# Editing a minibinder against a HEPN domain protein

The target was the Cthe-2314-like HEPN domain-containing protein from Thiomicrospira sp. S5.

Target sequence: METLPRAKAHKFPIQIAFQTMEFMQGSIFHQILSDTASGQRVRQRNAIDEIEQELLQEGMDKSTWEESWKYLQKYQEIFTKSARQSVLITLRSQWDWYISHLGKFINDNYLYVFDKELSSNKQKDLLRIGFKEITHQIKILSKVINENIDIDLQTKDYLNEMSLVRNLGLHNRWEVDHFYLQKTKSSGWKFREVRLFEINELEMWHSSLIRLINSTWKPVAIKFKDAPEYTI

Starting binder sequence: MSEKEKELELVEFGFEVFAKLEKKIILERFKEKMKKKYGGDLDEEILKEFKKKLDESYDYLKKLFMEFVEEELKKE

All structures and outcomes described here were predicted by computation, and none was measured.

## Glu32 to Arg and Glu76 to Asp

The first candidate changed binder Glu32 to Arg in the first helix and Glu76 to Asp in the C-terminal loop, and was predicted to bind about as well as the start. One edit reversed a charge and the other shortened an acidic side chain. Neither sequence could be placed reliably on the target, so there were no contacts to interpret. The start remained the working design.

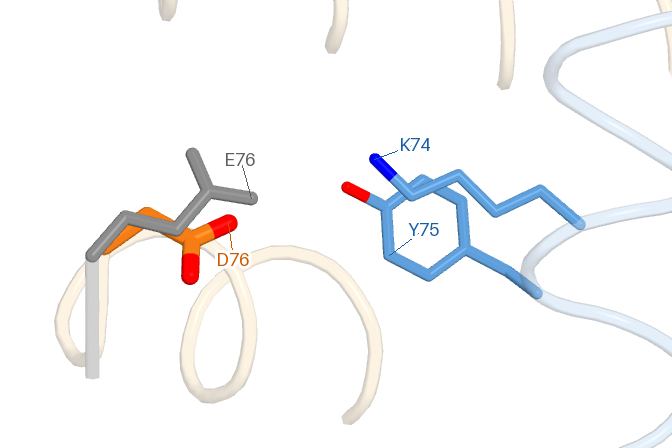
Glu76 to Asp is shown with target Lys74 and Tyr75, with the old side chain in gray, the new one in orange and target residues in blue. The close-ups each come from a single predicted structure, whose polar contacts are dashed; the text counts only contacts that most of the models share.

## Glu7 to Trp and Leu64 to Met

With Glu7 to Trp in the first helix and Leu64 to Met in the second, the binder was predicted to bind more weakly. An acid became a bulky aromatic, and a branched side chain became a more flexible one. The binding geometry was still uncertain, leaving the loss unexplained, and both edits were dropped.

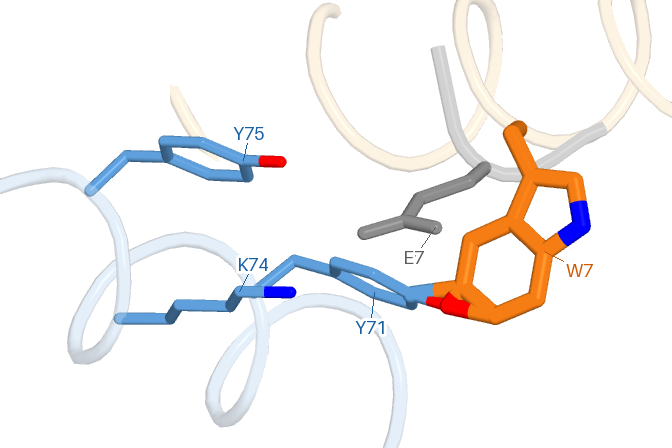
Glu7 to Trp is shown with target Tyr71, Lys74 and Tyr75.

## Leu21 to Ala and Lys53 to Met

The candidate combining Leu21 to Ala with Lys53 to Met was predicted to bind more tightly, and it took up a well-defined position on the target. Ala21, in the first helix, lay against target Ala47 and Ile48, while Met53, in the second, met target Phe29. A small side chain may have let the helices approach, and methionine plausibly suited an aromatic surface better than a charged lysine did. Their contributions could not be separated, and both entered the working design.

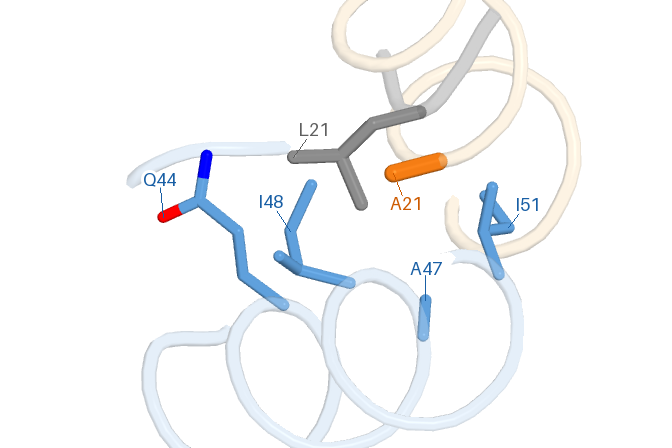
Leu21 to Ala is shown with target Gln44, Ala47, Ile48 and Ile51.

## Lys20 to Tyr and Leu61 to Phe

Changing Lys20 to Tyr and Leu61 to Phe left predicted binding about the same. In the first helix, Tyr20 kept the lysine's contact with target Ile51 but gave up its salt bridge to Glu54. In the second, Phe61 touched target His30 and Phe79, as leucine had. The rings found no new partners and were not kept.

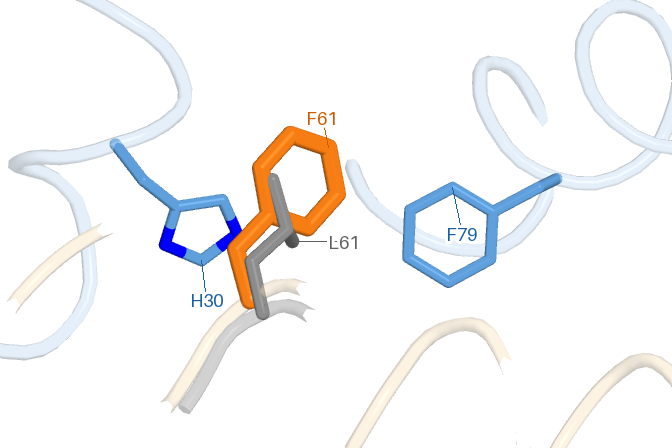
Leu61 to Phe is shown with target His30 and Phe79.

## Ala21 to Met

The single edit Ala21 to Met gave a candidate predicted to bind more weakly. Methionine rested on target Ile51 instead of Ala47 and Ile48. Nearby, binder Ile25 lost target Gln40 and Gln44, although binder Lys20 and Lys24 formed new salt bridges. The longer side chain probably disturbed a close fit between helices, and the working design retained alanine.

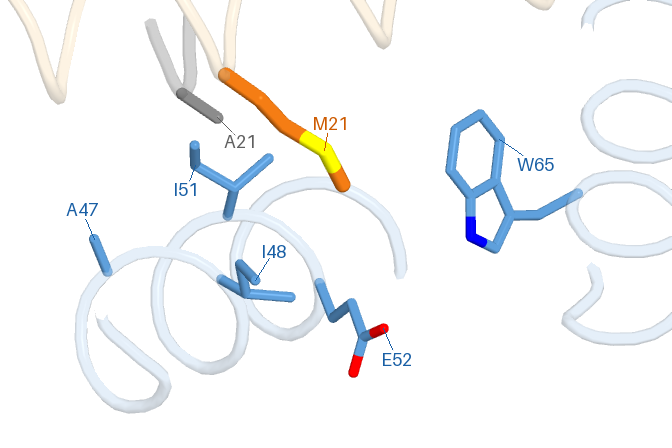
Ala21 to Met is shown with target Ala47, Ile48, Ile51, Glu52 and Trp65.

## Ala21 to Leu and Lys24 to Ile

Ala21 to Leu, together with Lys24 to Ile one turn along the helix, weakened predicted binding. Leu21 reached target Gln44 as well as Ala47 and Ile48, while Ile24 traded a salt bridge with target Glu50 for contact with Ile51. Binder Ile25 and Phe65 also lost contacts. Crowding at position 21 would agree with the methionine result, though the second edit may have contributed. Neither was kept.

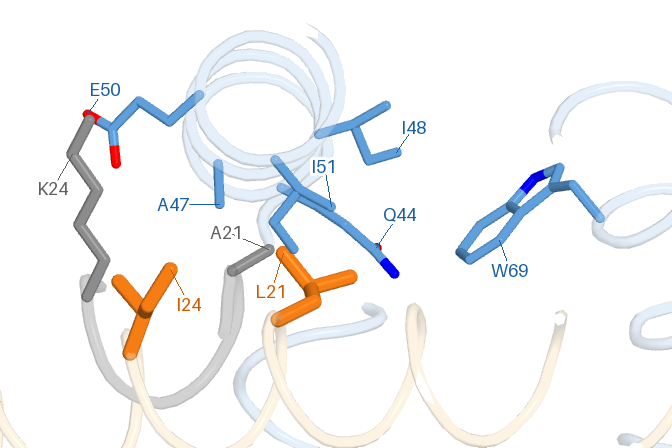
Ala21 to Leu and Lys24 to Ile are shown with target Gln44, Ala47, Ile48, Glu50 and Ile51.

## Val11 to Ala and Val17 to Leu

A candidate carrying Val11 to Ala and Val17 to Leu, both in the first helix, was predicted to bind far more weakly. Val11 had sat against target Tyr71 and Tyr75, and Val17 against target Ile51 and Trp65. After the edits, the binder no longer had a dependable placement. Alanine may have left a cavity, leucine may have crowded its site, or both. The valines stayed.

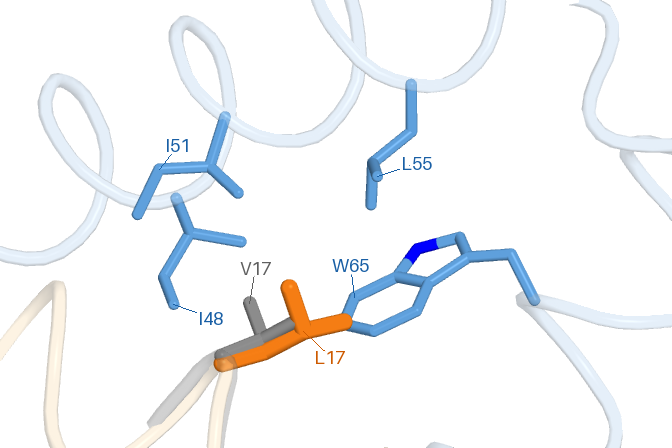
Val17 to Leu is shown with the candidate laid onto the working design's pose, beside target Ile48, Ile51, Leu55 and Trp65.

## Lys24 to Leu

Lys24 to Leu alone made little difference to predicted binding. The salt bridge to target Glu50 disappeared, and leucine only grazed target Ile51. That bridge therefore seemed dispensable, which hinted that Leu21 had been the costlier part of the earlier pair. The working design kept Lys24.

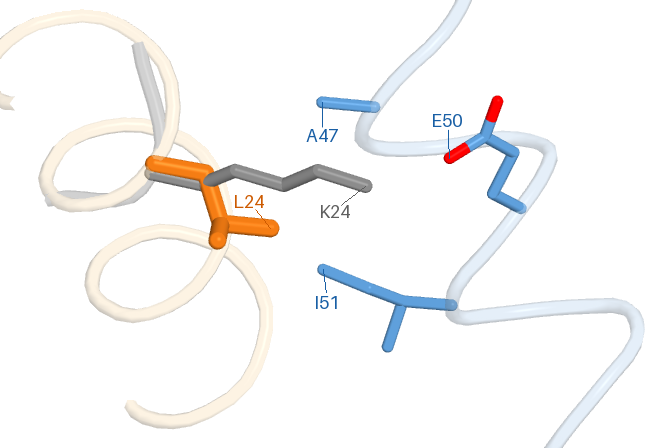
Lys24 to Leu is shown with target Ala47, Glu50 and Ile51.

## Glu7 to Asn and Lys20 to Arg

With Glu7 to Asn and Lys20 to Arg, the binder was predicted to bind more weakly. Glu7 had lain against target Tyr71 and Tyr75, with a hydrogen bond to Tyr75 and a salt bridge to Lys74. The shorter, neutral asparagine touched and hydrogen-bonded to Tyr71 alone. Arg20 preserved the lysine's contacts with target Ile51 and Glu54, making position 7 the likelier source of the loss. Both edits were discarded.

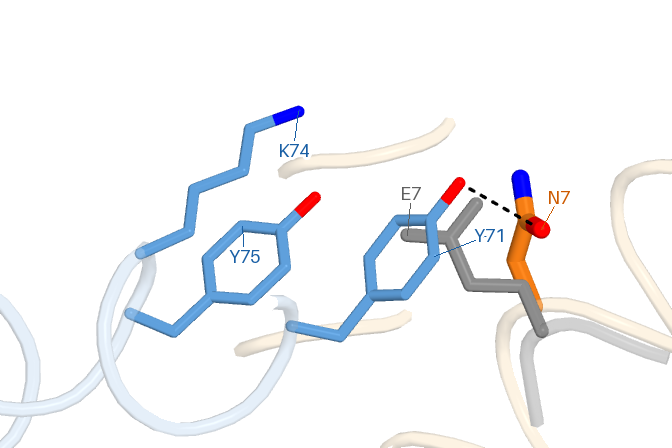
Glu7 to Asn is shown with target Tyr71, Lys74 and Tyr75.

## Glu22 to Arg

Glu22 to Arg, in the first helix, produced a candidate predicted to bind more tightly. Glutamate had touched only target Ala37. Arginine hydrogen-bonded to target Gln40 and the backbone of Ile32, and lay along Gln44. Its reach and its ability to donate hydrogen bonds probably suited these polar groups. Binder Tyr58 also gained a hydrogen bond to the backbone of target Leu33 as the surrounding contacts rearranged. Arg22 joined the working design.

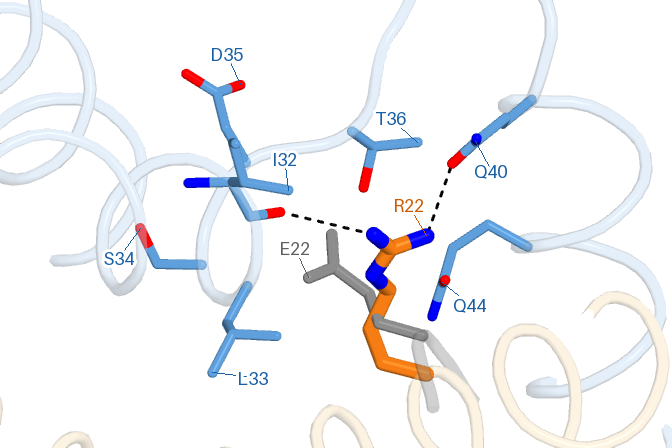
Glu22 to Arg is shown with target Ile32, Leu33, Asp35, Gln40 and Gln44.

## Lys6 to Arg and Phe68 to Glu

The candidate pairing Lys6 to Arg with Phe68 to Glu was predicted to bind far more tightly. Early in the first helix, Arg6 formed a salt bridge with target Glu67, which lysine had only brushed. In the second helix, Glu68 kept the phenylalanine's contact with target Ile78, lost Phe79 and formed a salt bridge with Lys81.

The binder also shifted, bringing its Phe15, Val17 and Phe18 against target Phe79, Leu55 and Trp69, respectively. Complementary charges may have helped seat the nonpolar face, but neither edit was tested alone. Both were carried forward.

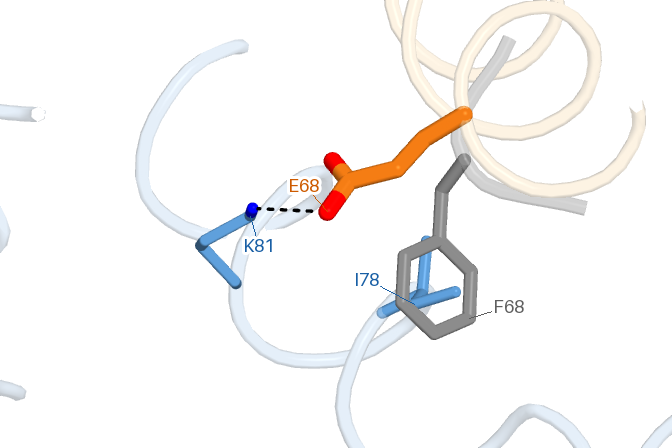
Phe68 to Glu is shown with the old binder laid onto the new pose, beside target Ile78 and Lys81.

## Arg6 to Asn and Ile26 to Thr

Predicted binding was essentially unchanged by Arg6 to Asn with Ile26 to Thr. Asn6 lost the bridge to target Glu67 and found no lasting partner, while Thr26, in the first helix, touched target Gly26 instead of His30. The Arg6 bridge thus appeared inessential, though new contacts elsewhere may have offset its loss. The working design stood.

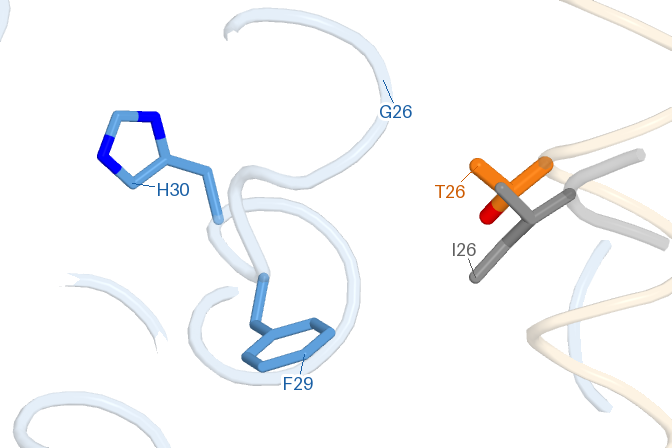
Ile26 to Thr is shown with target Gly26, Phe29 and His30.

## Phe18 to Tyr and Ser57 to Phe

A candidate with Phe18 to Tyr and Ser57 to Phe was predicted to bind about as tightly as the working design. Tyr18 kept target Trp69 and Phe79 but exchanged Ile48 and Leu72 for Ile51. In the second helix, Phe57 lost the serine's side-chain hydrogen bonds to target Ser86 and Thr90, retained the backbone bond to Ser86, and leaned on Ser86 and Val87. Added packing may have balanced the lost bonds. Neither edit was adopted.

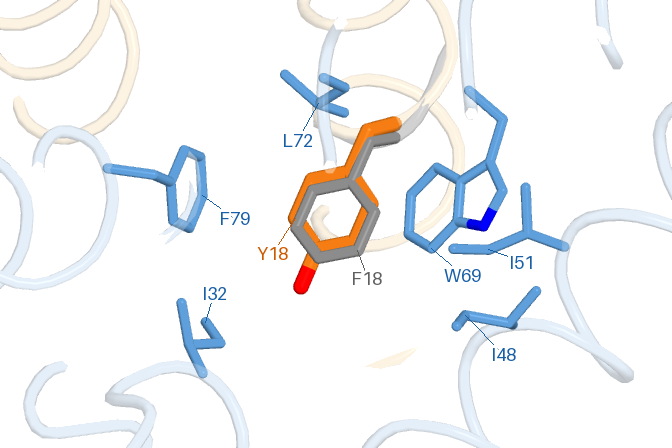
Phe18 to Tyr is shown with target Ile48, Ile51, Trp69, Leu72 and Phe79.

## Phe18 to Tyr

On its own, Phe18 to Tyr scarcely altered predicted binding. The ring still lay among target Trp69, Leu72 and Phe79, although it lost Ile48. This hydrophobic site apparently accepted either aromatic, with no evident benefit from the hydroxyl. Phe18 was retained.

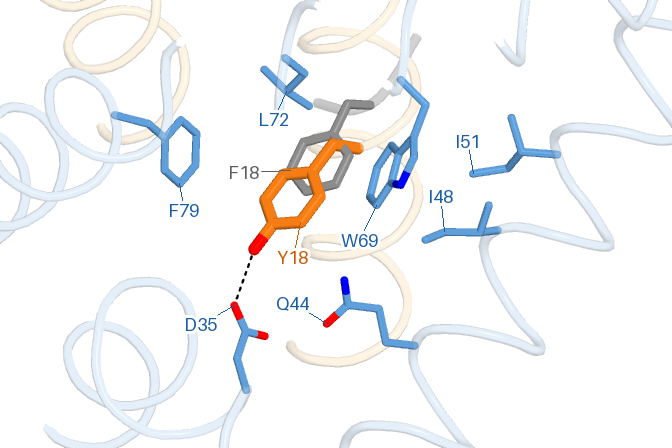
Phe18 to Tyr is shown with target Asp35, Gln44, Ile48, Trp69, Leu72 and Phe79.

## Lys33 to Asn and Ser57 to Leu

Lys33 to Asn with Ser57 to Leu left predicted affinity much as it was. Late in the first helix, Asn33 gave up a salt bridge to target Glu22 and hardly reached that residue. Leu57 replaced the serine's side-chain hydrogen bonds with packing against target Ser27 and Thr90. The backbone bond to target Ser86 again survived, perhaps explaining why such different side chains were tolerated. The edits were set aside.

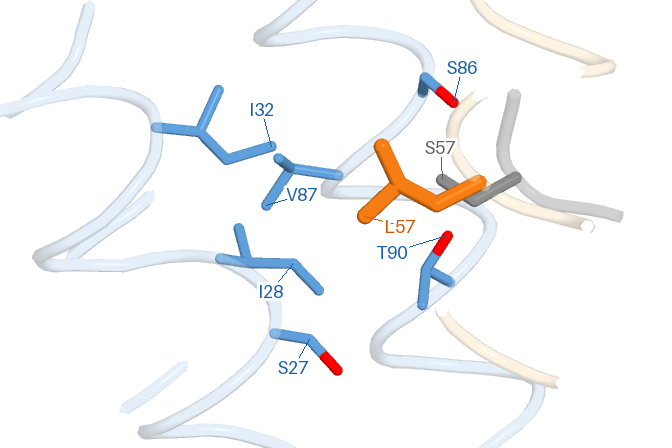
Ser57 to Leu is shown with target Ser27, Ser86, Val87 and Thr90.

## Phe65 to Val and Glu72 to Asp

With Phe65 to Val and Glu72 to Asp in the second helix, the candidate was predicted to bind more weakly. Phe65 had spanned target Leu72, Tyr75, Ile78 and Phe79, whereas valine reached only the last two. Asp72 stayed against target Tyr75 and added a hydrogen bond, but binder Glu7 lost its bonds to target Lys74 and Tyr75. Reduced hydrophobic coverage and the disturbed polar network were both plausible causes. Neither edit was kept.

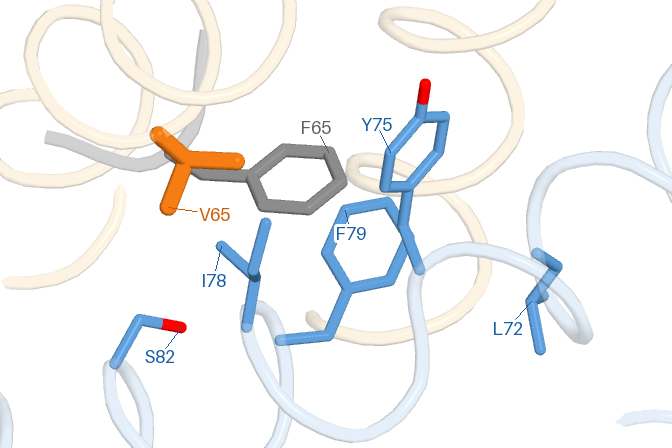
Phe65 to Val is shown with target Leu72, Tyr75, Ile78, Phe79 and Ser82.

## The resulting design

The best design combined Lys6 to Arg, Leu21 to Ala, Glu22 to Arg, Lys53 to Met and Phe68 to Glu. It was predicted to bind far more tightly than the start, through a confidently modelled interface.

Final binder sequence: MSEKERELELVEFGFEVFAKARKKIILERFKEKMKKKYGGDLDEEILKEFKKMLDESYDYLKKLFMEEVEEELKKE

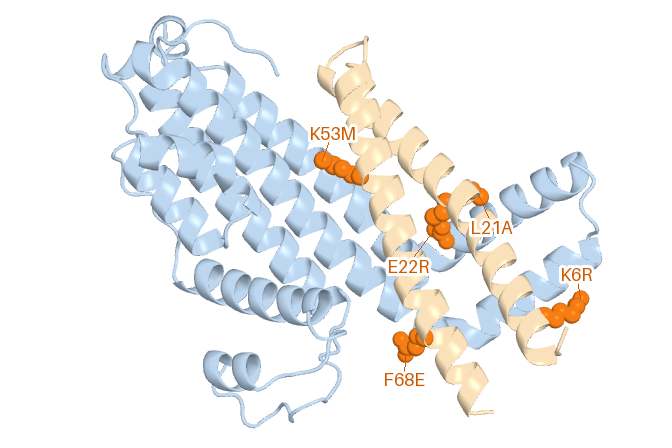
The whole complex is shown with the target in pale blue, the binder in pale orange and the side chains that differ from the start as orange spheres.

## What the target wanted from a binder

The predictions favored a closely fitted nonpolar face across both binder helices. Binder Val11 met target Tyr71 and Tyr75, and Val17 met target Leu55 and Trp65. Aromatic rings at binder positions 18 and 65 shared target Leu72 and Phe79, with Phe or Tyr serving at 18. Position 21 did best with a small alanine, which ended beside target Ile51. Met53, introduced along with it, ended among target Phe23, Gln94 and Trp97.

Around that face, the favored designs placed glutamates at binder positions 7 and 68, opposite target Lys74 and Lys81. Arginine was preferred to glutamate at position 22, although its initial hydrogen bonds gave way to contact with target Leu33 in the final model. Binder positions 6, 24, 33 and 57 appeared more tolerant, so not every salt bridge or hydrogen bond needed preserving.

The predictions argued against enlarging Ala21. On the less direct evidence of paired edits, they also discouraged replacing Glu7 with a short neutral residue, shrinking Phe65 along with Glu72 and, most strongly, shrinking Val11 while enlarging Val17.